The target is a Mut7-C RNAse domain-containing protein from Campylobacterota.

Target sequence: MDCRGFVADVHLAKLAKYLRLLGFDTLYFNHIEDNELLHIAKEQKRLILSKDKRLCERDKKRCLLITEKDLEAQIKEVLQRCSNLKCKPFSRCLVDNIPLEPIEKGKILDRLPPKVKRYYTQFWICPTCGRIYWHGSHYEKMKRFIEQVCD

Starting minibinder: SEAELKQVRYIAEDEAILIVLYLDYENPGKDLTYDVDIGIEKEGDDYYIYLTVYVTDENGNQTVYKYKFEPFEDPKLISQ

Modelled complex:
Amino acid sequence: MDCRGFVADVHLAKLAKYLRLLGFDTLYFNHIEDNELLHIAKEQKRLILSKDKRLCERDKKRCLLITEKDLEAQIKEVLQRCSNLKCKPFSRCLVDNIPLEPIEKGKILDRLPPKVKRYYTQFWICPTCGRIYWHGSHYEKMKRFIEQVCD
Amino acid sequence: SEAELKQVRYIAEDEAILIVLYLDYENPGKDLTYDVDIGIEKEGDDYYIYLTVYVTDENGNQTVYKYKFEPFEDPKLISQ
């Protein structure tokens, strides 16, 4: 199935954050009514991710029932359903669900703690909230996990 | 500066999310609930982030992980 984006119900906050980490457009709401969730999914062409069997039976075409408990297994359920998706890790703001943009170090010098400024040269920014990102050493740990999930 | 501190707080928040994801990944088959406390201290020009992660299992048992790091480095577990 070809997928464009996701909307996760309240019980899948961790899955939603991780899908954003993998570069997937994923909405998540702390609270939303079922009818509004179905409306957003239809209007924005999003696949609903839910543990609620009754919700998914209302619109099987737009809802993936998440049955696994483990985060890695849940992501594999999503990727199996959406065969067109390619992971783009660290390309999207985890908080705002917005694609990150490269930004020149010179434009953000006043925001960088001194050792970050000393050790890193390549940065990205969320255009909505202004968060600055770079690839630190923990990026390598997450990269290994991502390779297991995305391959 | 105020701009630096704001970015340090963003770093702390983002690292807390990643730690929770990592802990969840390392505990397959468990239904865990997470709560996080963030502390930021400044000494001269250096910032130190302290994260306390409370992990509660289905039986109500809680494990507490404490991390310390500077914004340019990975969190370091300092107690469990």

All structures and binding effects described here come from computational predictions of the complex, not from measurements.

The first variant, Gln7Trp in the binder's first helix, is predicted to diminish binding. Gln7 rests against the target's Ile132 and hydrogen bonds to its backbone, whereas the tryptophan version cannot be placed reliably on the target. A bulky ring may be unable to reproduce the amide's hydrogen bond.

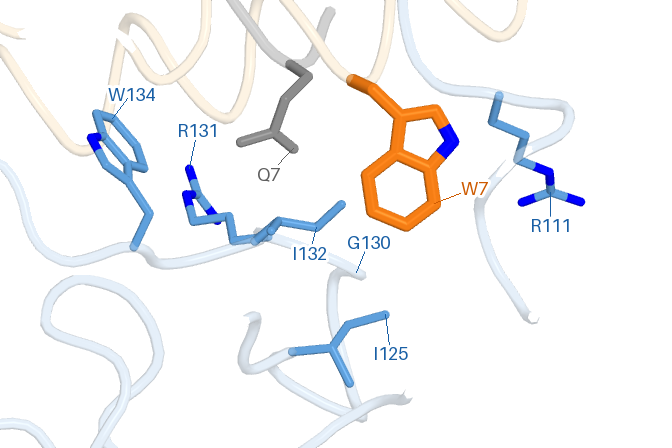
Gln7Trp near target Arg111, Ile132 and Trp134, with the old side chain in gray, the new one in orange and target residues in blue. These views use one predicted model apiece and draw its polar contacts as dashes; some don't hold up in repeat predictions, and the text doesn't count them.

Leu18Lys, farther along the helix, is expected to reduce affinity. Leucine touches the target's Leu21 and His138, and with lysine no convincing binding mode emerges. The likely cost is putting a charge against a partly hydrophobic surface.

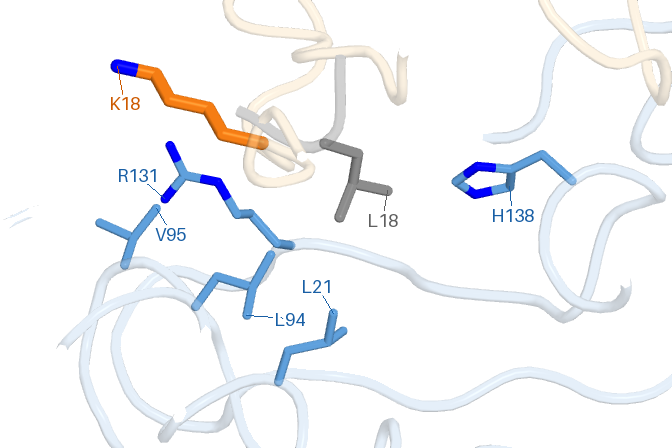
Leu18Lys overlaid on the parent's pose, with target Leu21, Leu94, Val95 and His138.

Leu21Ser, in the same helix, is predicted to be damaging. The binder's Leu21 lies against target Tyr18, but with serine the arrangement of the complex becomes uncertain. Serine is probably too small and polar to cover that aromatic surface.

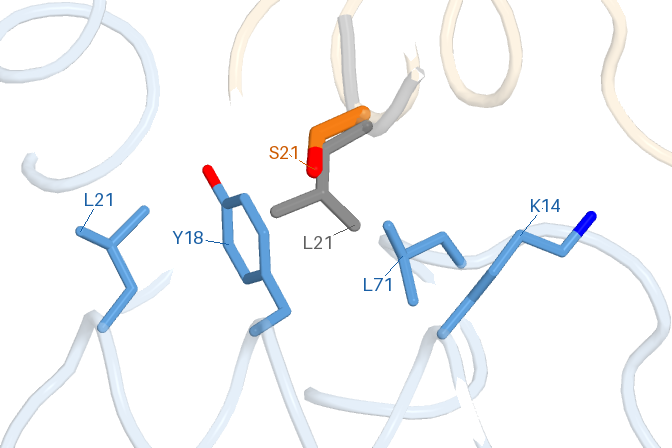
Leu21Ser overlaid on the parent's pose, with target Lys14, Tyr18, Leu21 and Leu71.

The helix mutation Ile11Gln is predicted to boost binding substantially. Both side chains lean on the target's Trp134, so the contacts do not explain the size of the gain. Glutamine is more flexible and more polar than isoleucine and may simply settle better beside the ring. This variant becomes the parent.

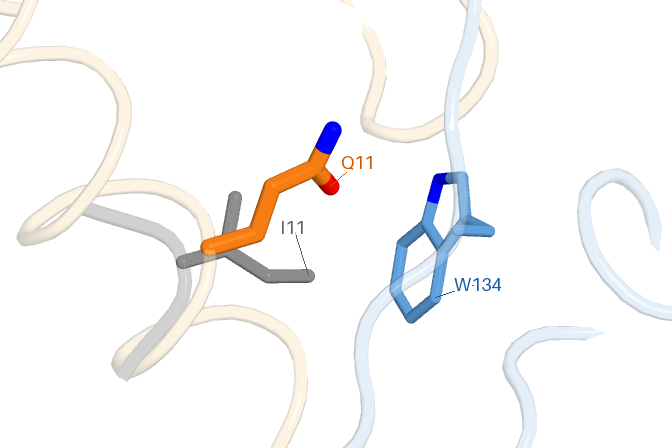
Ile11Gln beside target Trp134.

On this new parent, Gln7Met is expected to reduce affinity sharply. Gln7 now touches target Trp134 as well as Ile132, and still makes its backbone hydrogen bond. With methionine, the model finds no dependable pose. Methionine is similar in size but lacks the amide, which suggests that filling the space is not enough.

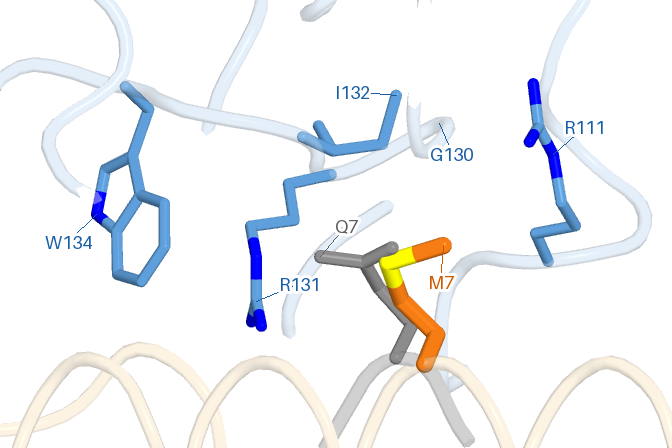
Gln7Met with target Arg131, Ile132 and Trp134.

Glu70Pro, in a binder loop, is predicted to be tolerated. The salt bridge to target Lys115 disappears, and proline finds no lasting partner. Elsewhere, binder Tyr47 leaves target Pro113, while binder Asp46 and Pro71 gain packing against target Lys115 and Val116, respectively. These shifts may balance out, and the parent is kept.

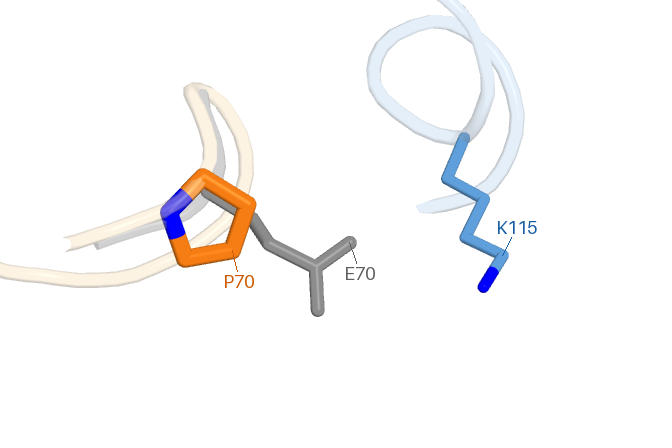
Glu70Pro and target Lys115.

Asp46Glu, in the binder's second strand, is expected to leave affinity about the same. Either acid forms a salt bridge with target Lys115, whose flexible side chain can presumably accommodate the extra length. The mutation is not carried forward.

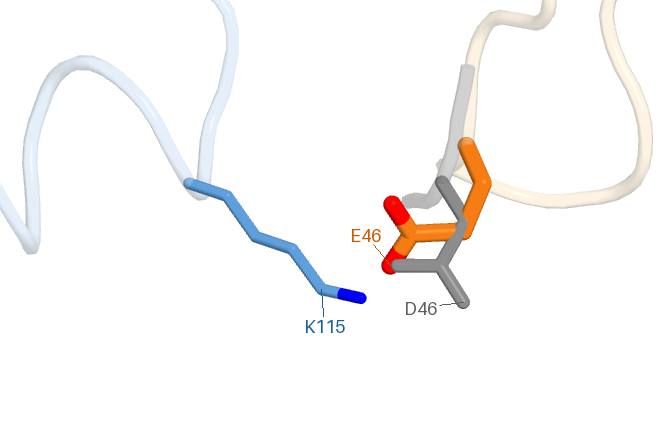
Asp46Glu and target Lys115.

Back in the helix, Glu15Phe is predicted to have little effect on binding. A hydrogen bond to target His138 gives way to packing against the same residue. Histidine can partner both polar groups and aromatic rings, so this may be an even trade. Glu15 stays.

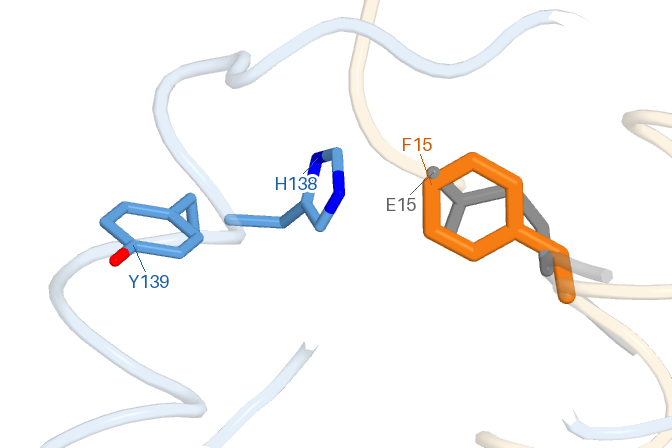
Glu15Phe with target His138 and Tyr139.

Tyr25His, toward the end of the helix, is predicted to be neutral. Like tyrosine, histidine hydrogen bonds to target Glu72 and sits against Phe145, although it loses the packing with Glu72. A smaller polar ring seems able to do much the same job, and the parent is unchanged.

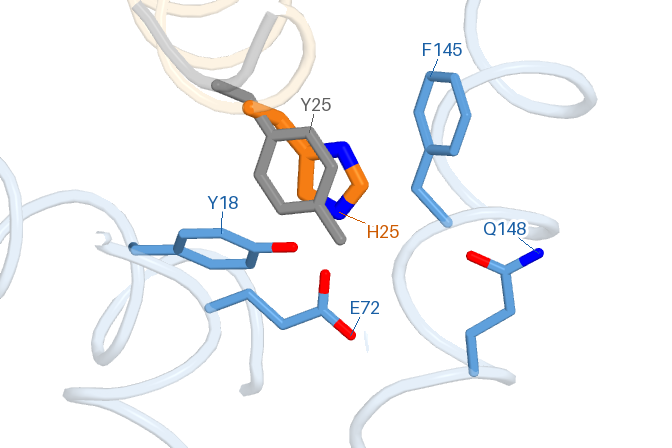
Tyr25His among target Tyr18, Glu72, Phe145 and Gln148.

Tyr10Phe, which removes a hydroxyl from a helix side chain, is predicted to diminish binding. The ring lies against target Arg131 either way, so the local contact offers no explanation. A shift in the helix's seating may contribute: despite gains elsewhere, binder Val8, Gln11 and Tyr22 lose their respective contacts with target Pro113, Trp134 and Phe145.

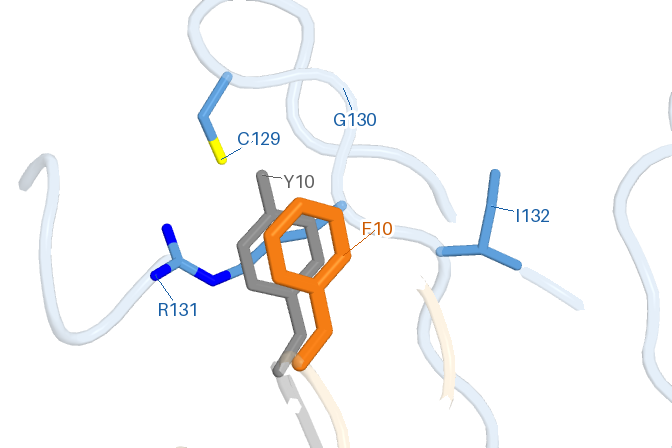
Tyr10Phe alongside target Cys129, Gly130, Arg131 and Ile132.

In the second strand, Tyr47Lys is predicted to be severely damaging. Tyrosine meets target Pro113, while lysine makes no stable contact, and binder Glu4 and Val8 also come away from that proline. Aromatic rings pair well with proline, and a positive charge may be unwelcome near target Lys115. However, Glu70Pro and Asp46Glu both lose the Tyr47 contact at no apparent cost, so its loss alone is unlikely to be the cause.

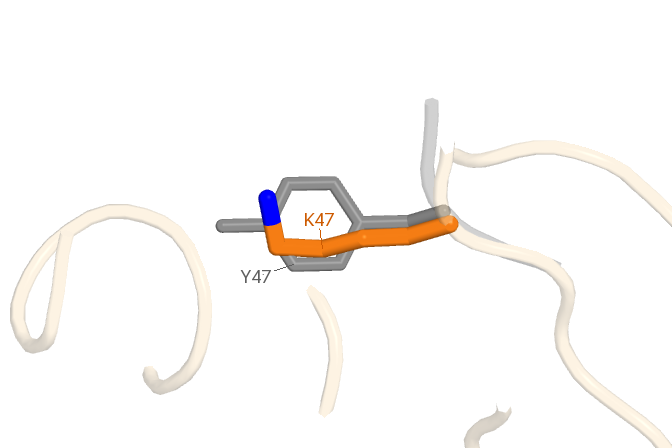
Tyr47Lys, with the parent binder superimposed on the variant's pose.

Gln7Asn is expected to reduce affinity. Asparagine still touches target Ile132 from the helix, but loses both the backbone hydrogen bond and the contact with Trp134. Its amide probably falls short. Taken with tryptophan and methionine, this suggests that the site needs both glutamine's chemistry and its reach.

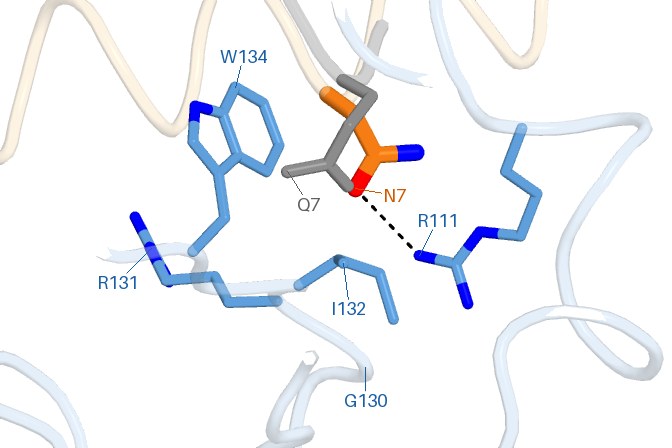
Gln7Asn with target Arg131, Ile132 and Trp134.

The loop mutation Phe72His is expected to enhance affinity. Both rings nestle against target Lys115, Val116 and Tyr119, and the binder's backbone keeps its hydrogen bond to target Tyr120. The differences lie elsewhere: binder Asp14 and Asp74 gain hydrogen bonds to target Tyr133 and His138, respectively, while binder Glu15 loses its bond to His138. A smaller, more polar ring may let the binder settle more favorably. This variant becomes the parent.

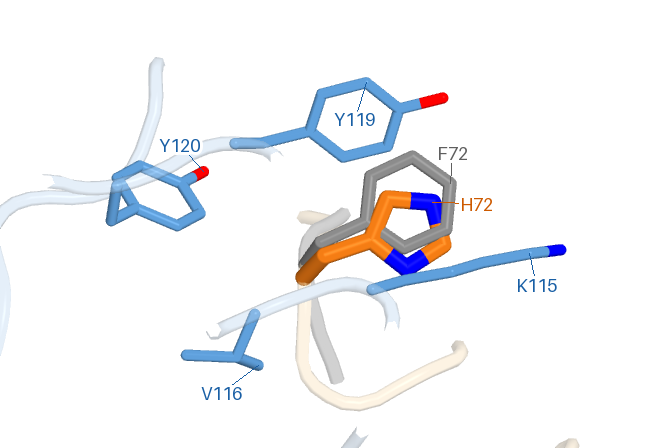
Phe72His with target Lys115, Val116, Tyr119 and Tyr120.

Leu18Ile is predicted to be tolerated. In the parent, this helix leucine contacts target Leu21 and Phe90, whereas isoleucine meets His138 and Met142. Set beside the lysine result, this suggests that hydrophobic character matters more than exact shape. Leucine is retained.

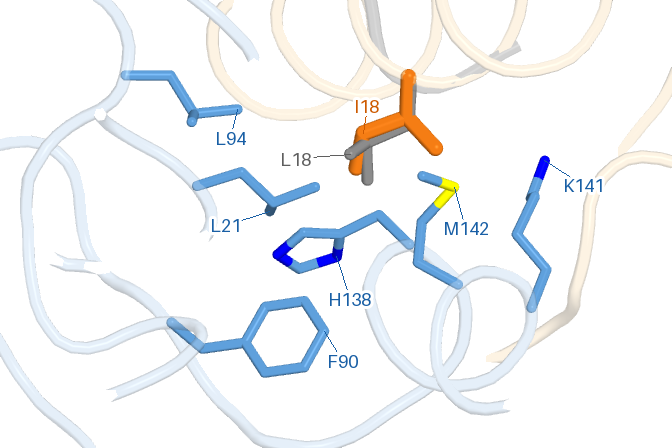
Leu18Ile among target Leu21, Phe90, His138 and Met142.

Near the start of the helix, Glu4Phe is predicted to diminish binding greatly. Glutamate lies along target Leu112 and Pro113, while phenylalanine moves to Arg111 and Leu112. Binder Tyr47 also loses target Pro113, and at the helix's far end, binder Leu21 and Tyr22 lose target Leu21 and Phe145. The bulky ring may tilt the whole helix.

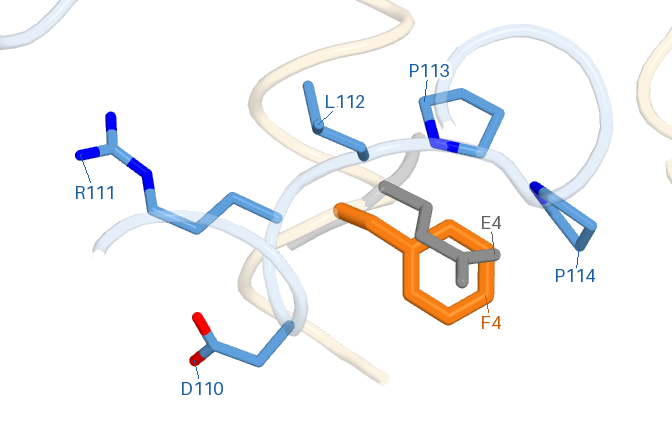
Glu4Phe beside the target loop from Asp110 to Pro114.

Glu70Gln, in the loop, is expected to make little difference to affinity. The salt bridge to target Lys115 dwindles to a glancing contact. As with proline here, the charge appears dispensable, perhaps because binder Asp46 also pairs with that lysine. The parent stays.

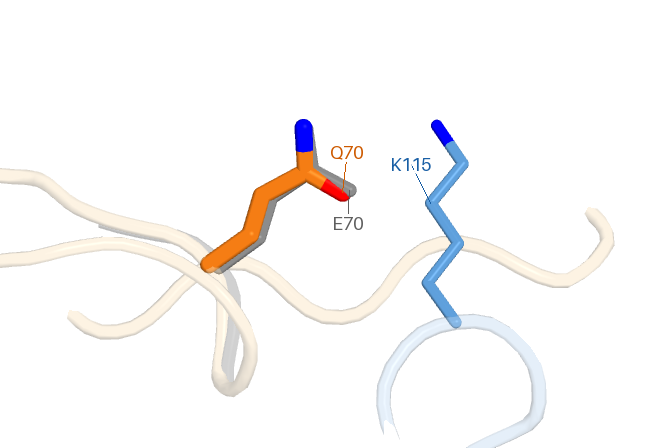
Glu70Gln and target Lys115.

The best design overall is Ile11Gln + Phe72His, which is predicted to bind far better than the starting design and has a confidently modelled interface.

Final sequence: SEAELKQVRYQAEDEAILIVLYLDYENPGKDLTYDVDIGIEKEGDDYYIYLTVYVTDENGNQTVYKYKFEPHEDPKLISQ

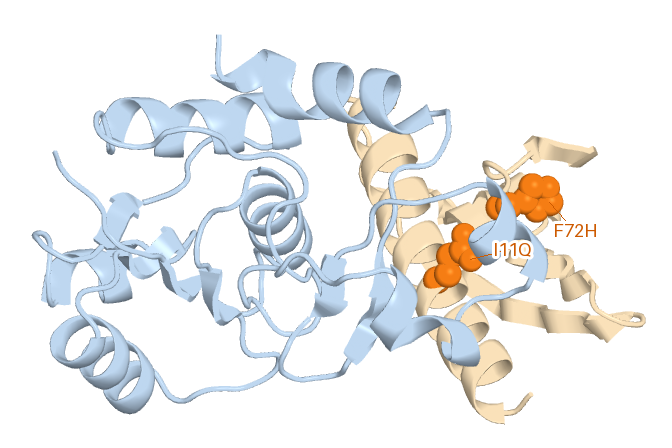
The final complex, with the target in pale blue, the binder in pale orange and the Ile11Gln + Phe72His side chains as orange spheres.

For this target, the predictions favor a long helix that combines polar and hydrophobic contacts, supported by a strand and a loop. The helix does best with glutamine at position 7 to reach the backbone of target Ile132, glutamine at 11 beside target Trp134, and tyrosine at 10 against target Arg131. Binder Glu13 and Asp14 form salt bridges with that arginine, though neither is tested by mutation. Positions 18 and 21 favor sizeable aliphatic side chains for the patch around target Leu21, and position 25 accepts tyrosine or histidine.

Along the target's Pro113 to Tyr120 stretch, the models prefer tyrosine over lysine at binder position 47 and histidine over phenylalanine at 72. Positions 15 and 70 are more forgiving, and 46 takes either acid. The changes to avoid, by these predictions, are removing or shortening the amide side chain at 7, dropping the hydroxyl at 10, and placing lysine at 18 or 47, serine at 21 or a bulky aromatic ring at 4.